Designing a minibinder against a PRC-barrel protein

The target was a PRC-barrel domain-containing protein from unclassified Candidatus Bathyarchaeota.

Target sequence: MFMRPSELEGKNVIETGGRILGTVSGIEFDLSSWKVTHLKVQLSYDSVESLGYKRPRLGRVEIKVPVDVVKAVSDVITIDKSIKDLRRPT

Starting binder sequence: SSSDRSIDAEIPEPIAELFQEALQRGDFSEEWIRRLEEAVRRMKDPRLRRKWEALIRIFEEAPPSKIRLVLRLSAGGITRLRVVVSQ

Predicted starting complex, target first:
């Protein structure tokens, strides 16, 4: 991934069904490899319950998405996972 | 894990540029560490400088395999660092 981090911020993340999962809010990387491992995604309001999280009274739910499921980066970020694939285990 | 330690710090502009540069290249090196140390030495805010000096000690003392870095992004670029040290 060779974009400037400021260019990633706030981009919509689109799951395989075409819905907006959320927006990029951060990145996580492993110091030993010095590679970006995850995007931090602040979930859209509708995605919180769809993924099986409790809706908080304040703030937003943030999840991490492995970079190896990112399919494309343009005005939006598309990933190879659906909401069903990402849903919290019961 | 629940036993992980984390430390958050504001990232001033000169250090944000170092992170952006290294992430774009995919190349964190001894030279990057030296440039970080120099940028920290030049900080005018002594409270922030001391916090960044403590962060550099973590980079030097803890095994790299136990360290993850989380960067918060805003429209202005990289704004905060959270260093997570696993047990």
């Amino acid at each position: 991934m060779f974009m400037r981090p400021s260019e990633l911020e706030g981009k919509n993340v689109i799951e395989t069904g075409g819905r907006i999962l959320g927006t990029v809010s951060g990145i996580e990387f492993d110091l030993s490899s010095w590679k970006v491992t995850h995007l931090k995604v602040q979930l859209s309001y509708d995605s919180v319950e769809s993924l099986g999280y409790k809706r908080p009274r304040l703030g937003r739910v943030e999840i991490k998405v492995p970079v190896d499921v990112v399919k494309a980066v343009s005005d939006v970020i598309t990933i190879d996972k659906s909401i069903k694939d990402l849903r919290r285990p019961t | 894990s629940s036993s992980d330690r984390s430390i958050d710090a504001e990232i001033p502009e000169p250090i944000a540029e170092l992170f952006q540069e290294a992430l774009q290249r995919g190349d964190f090196s001894e030279e990057w560490i030296r440039r970080l140390e120099e940028a920290v030495r030049r900080m005018k805010d002594p409270r922030l400088r001391r916090k960044w000096e403590a962060l550099i000690r973590i980079f030097e003392e803890a095994p790299p395999s136990k360290i993850r870095l989380v960067l918060r992004l805003s429209a202005g670029g990289i704004t905060r660092l959270r260093v997570v040290v696993s047990q």

All structures and changes in binding described here were predicted by computation, not observed in experiments.

Binding after the replacement L69K, in the binder's second strand, was predicted to be far weaker. L69 had shared a backbone hydrogen bond with target F29 and lain against that residue, whereas the variant could not be placed reliably on the target. Burying a charge beside an aromatic ring was probably costly.

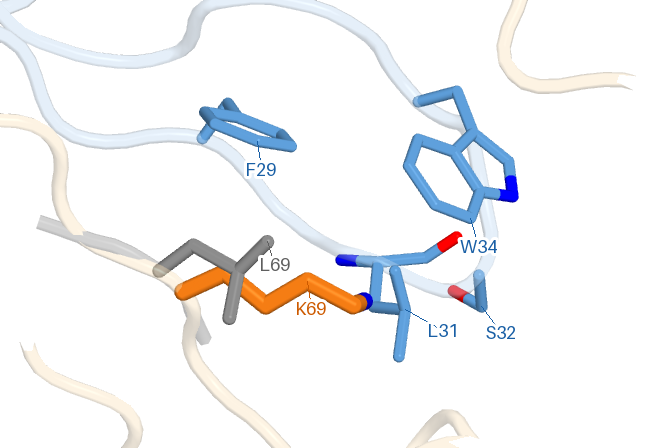
L69K overlaid on the parent's pose near target F29, L31 and W34, with the old side chain gray, the new one orange and target residues blue. Here and below, any dashes link polar atoms that lie close in one sampled model; only those that persist from model to model count as bonds in the text.

One would expect the R82H variant, altered in the third strand, to bind about as tightly as the parent sequence. Histidine removed a positive charge from beside target K40, and binder R72 gained a salt bridge to target E62. Neither change seemed to matter much, and R82 was retained.

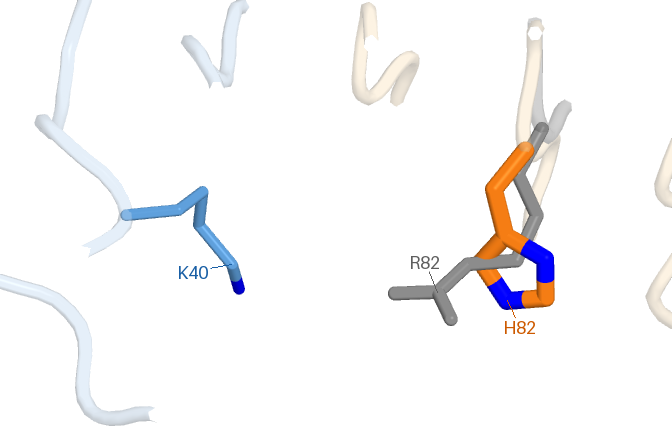
R82H beside target K40.

For the variant combining F19K in the first helix, F28M in a loop and R82Q, predicted affinity was far lower. No dependable complex emerged. Binder F28 had rested against target F29 and W34, while F19 had lacked a consistent contact. Losing aromatic rings may have disturbed the interface or the fold, but no single replacement could be blamed.

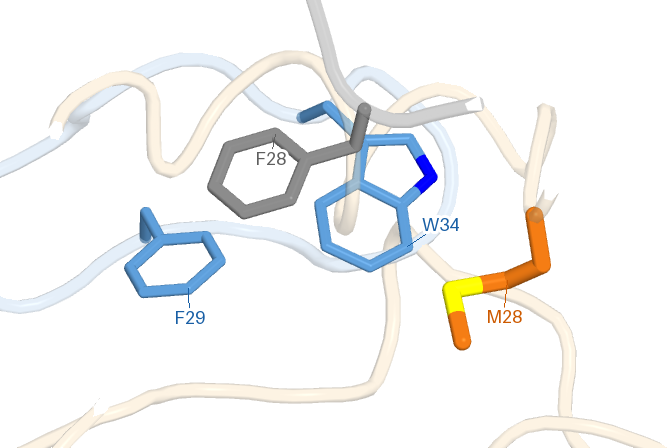
F28M overlaid on the parent's pose, with target F29 and W34.

The loop variant S65N left predicted affinity about level. Both small polar side chains only grazed target S32, and the replacement was not kept.

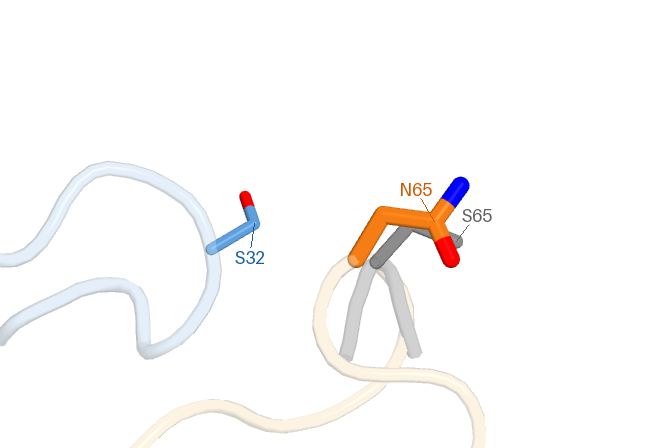
S65N beside target S32.

Binding after R68A, in the second strand, was computed to be far weaker. The arginine had lain against target E28 and formed a salt bridge with it. Without it, the binder found no convincing position, suggesting that this charge pair helped anchor the strand.

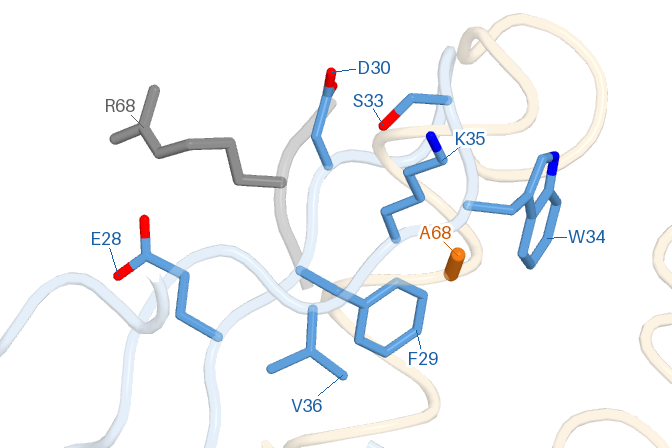
R68A overlaid on the parent's pose, with target E28, F29 and D30.

The Q20E variant, in the first helix, was expected to bind more tightly than the parent sequence. Glutamine had touched only target P5; glutamate also reached R4 and S6, forming hydrogen bonds with S6, including its backbone. A carboxylate plausibly suited this start of a target helix, with its hydrogen bond donors and nearby arginine. The variant became the parent sequence.

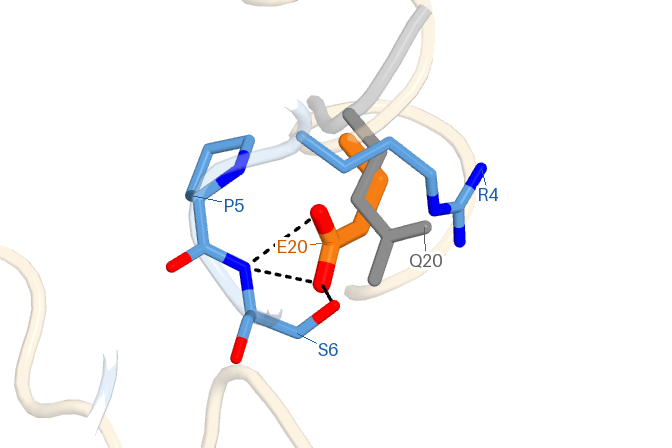
Q20E with target R4, P5 and S6.

With W32F, in the second helix, modelled affinity was higher, and the replacement was carried forward. The smaller ring gave up steady contact with target W34, and binder F59 lost target L31. Meanwhile, binder G76 gained a backbone hydrogen bond to target E9, and binder R82 no longer sat near target K40. The binder may have settled differently, but the contacts did not clearly explain the gain.

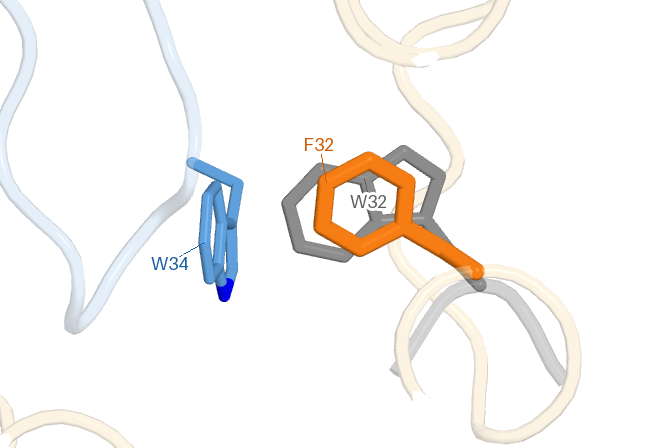
W32F beside target W34.

Variant L73Q, in the second strand, brought a large loss of predicted affinity. Leucine had fitted against target P5, E9, S25 and G26. Glutamine kept the backbone pairing with S25 and added a hydrogen bond to the P5 backbone, but no longer packed against S25 or G26. Binder E20 also lost its bond to the target S6 backbone. The site appeared to prefer nonpolar bulk.

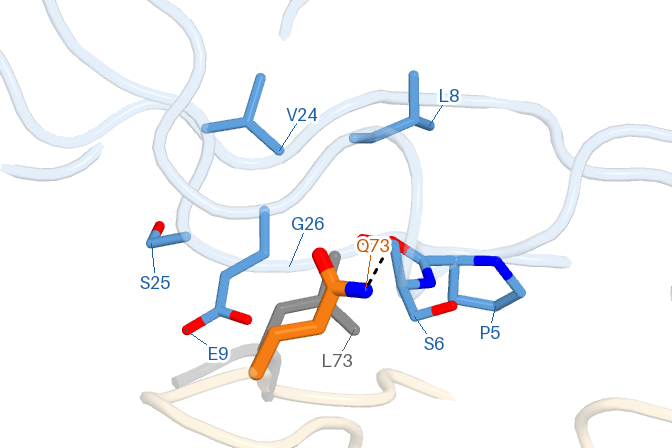
L73Q with target P5, E9, S25 and G26.

Binding after the combined replacements E20A, L69F and L71M was predicted to be much weaker. Alanine forfeited the hydrogen bonds to target S6. In the second strand, both backbone bonds survived, but F69 touched target L31 instead of W34, and M71 lost target F29. The missing carboxylate was a plausible cause, although this variant did not isolate it.

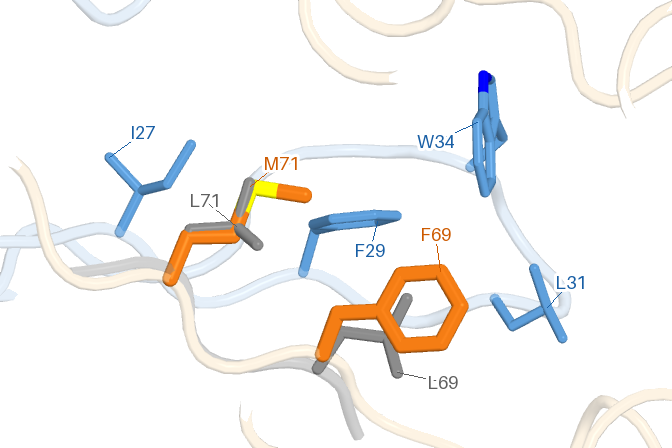
L69F and L71M with target I27, F29, L31 and W34.

One would expect L71M alone to bind about as tightly as the parent sequence. Methionine lost target F29 but preserved the packing and backbone bond with target I27. This tolerance pointed to E20A, L69F or the combination as the source of the preceding loss. Leucine stayed.

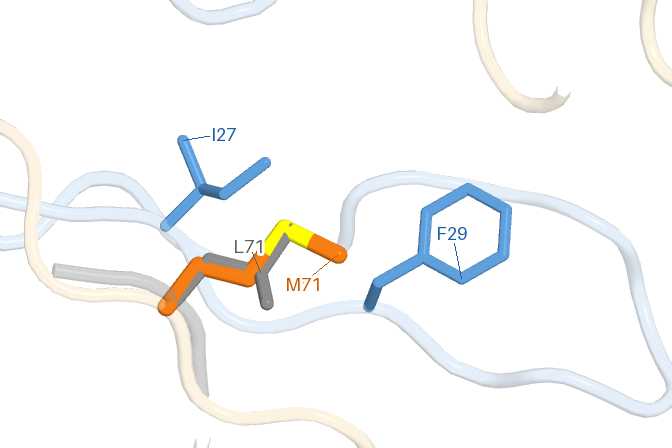
L71M with target I27 and F29.

For variant F19W, computed affinity was lower. In the parent sequence, F19 now lay against target F29, whereas tryptophan only brushed target F29 and W34. The bond from binder G76 to target E9 also disappeared, suggesting that the larger ring fitted poorly.

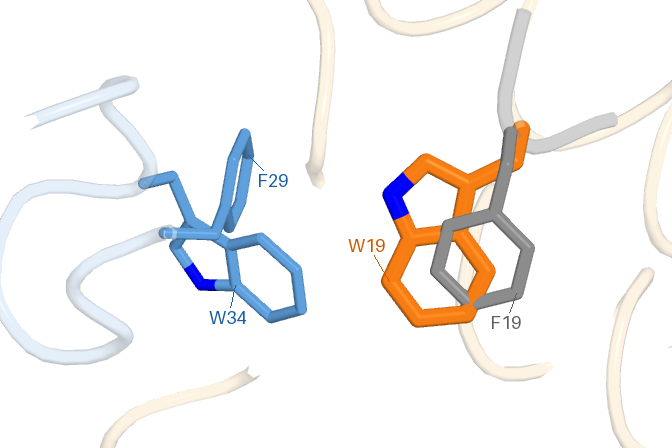
F19W with target F29 and W34.

Variant E20L gave a large predicted loss of affinity. Leucine touched target P5 but could not reproduce the hydrogen bonds to S6, and binder E17 lost its salt bridge with target R4. Nonpolar contact seemed a poor substitute for this polar network.

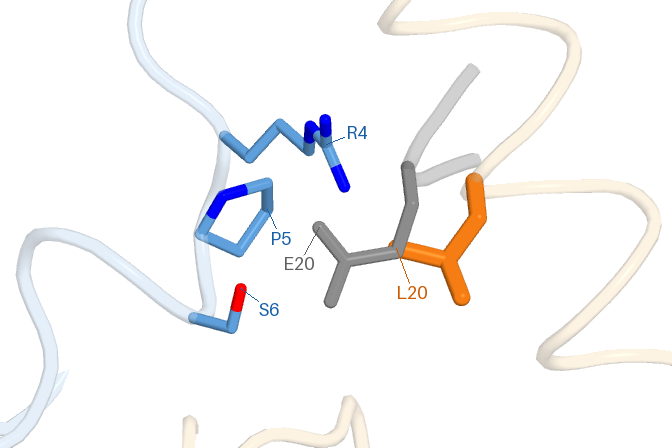
E20L with target R4, P5 and S6.

Binding after E20F was modelled as far weaker. Phenylalanine likewise traded target R4 and S6 for P5, and a new contact between binder L23 and target F2 did not compensate. Position 20 apparently needed hydrogen bonding and charge more than size.

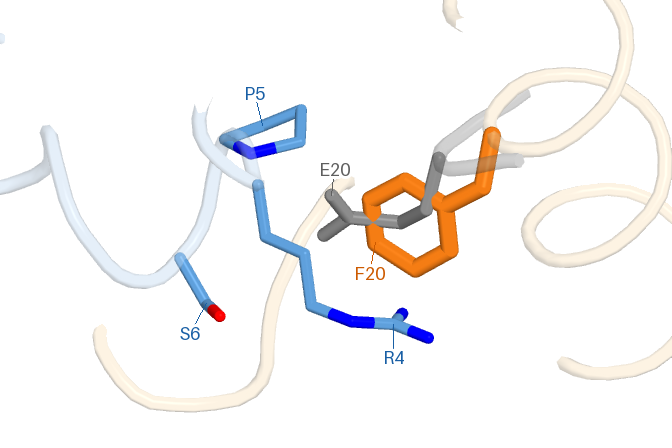
E20F with target R4, P5 and S6.

The F19L variant was expected to bind more weakly than the parent sequence. Leucine lost the contact with target F29, and binder V70 parted from target K40. Since both a larger and a smaller side chain had fallen short, the shape of phenylalanine probably mattered.

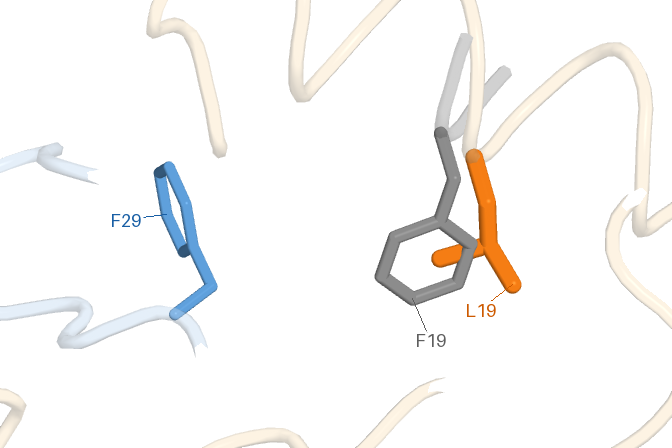
F19L beside target F29.

With L69V, predicted affinity was higher, and this variant became the parent sequence. Valine kept the backbone bond and packing with target F29 but relinquished W34. Binder A22 now met target W34, and binder F59 regained target L31. A compact, nonpolar residue well suited to strands may have let the helices close in.

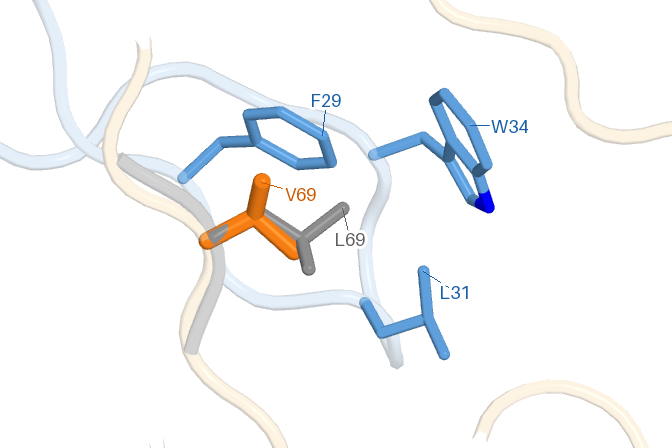
L69V with target F29, L31 and W34.

The loop variant G76V produced essentially no change in predicted affinity. Glycine had been only marginally in contact with target S6 and E9 in this parent, and valine made no lasting contact. Binder I78 lost target P5 at little apparent cost. Glycine was retained.

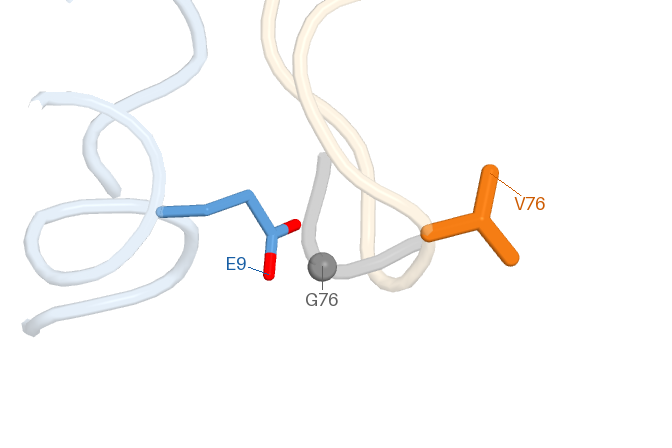
G76V beside target E9.

Binding after Q24M in the first helix, L73F in the second strand and A75G in the following loop was predicted to be stronger. M24 lay against target M3 and R4, as glutamine had. F73 kept leucine's contacts and extended to target S6, V24 and I27, while the G75 backbone formed a hydrogen bond to target E9, which alanine had only skimmed. Salt bridges also appeared from binder E20 and R72 to target R4 and E62, respectively. Broader packing and a more flexible loop may both have helped, but their effects could not be separated. All three replacements were kept.

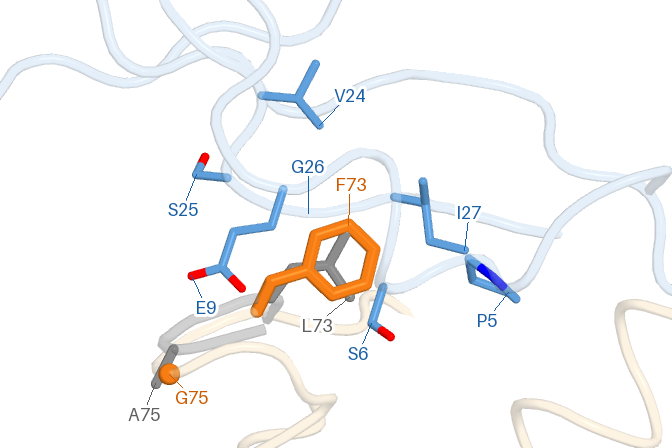
L73F and A75G with target P5, S6, E9 and V24 to I27.

The best design thus carried Q20E, Q24M, W32F, L69V, L73F and A75G, and was predicted to bind far more strongly than the starting design.

Final binder sequence: SSSDRSIDAEIPEPIAELFEEALMRGDFSEEFIRRLEEAVRRMKDPRLRRKWEALIRIFEEAPPSKIRVVLRFSGGGITRLRVVVSQ

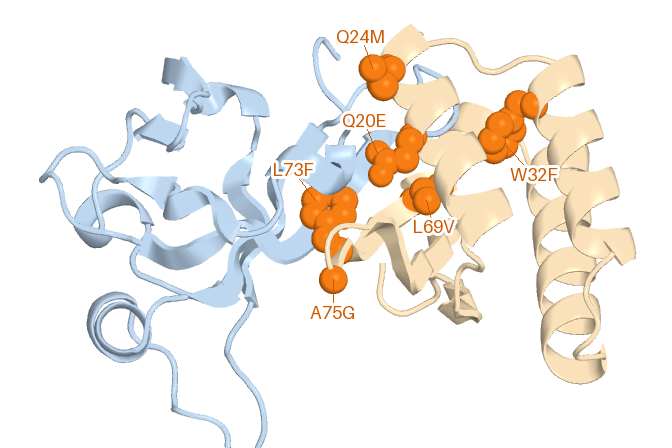
The final complex, with the target pale blue, the binder pale orange and side chains that differ from the start as orange spheres.

The predictions favored a binder strand whose positions 67, 69, 71 and 73 paired with the backbone of target L31, F29, I27 and S25. Along it, they favored arginine at 68 opposite target E28, compact nonpolar valine at 69, leucine or methionine at 71, and a large nonpolar residue at 73, where phenylalanine was tested only alongside other replacements. In the first helix, they favored phenylalanine at 19 against target F29 and W34, and glutamate at 20 beside target R4 and S6. Binder positions 65, 76 and 82 tolerated the single replacements tried. The changes to avoid were lysine at 69, a polar side chain at 73, loss of the arginine at 68, a nonpolar residue at 20, and a larger or smaller side chain at 19.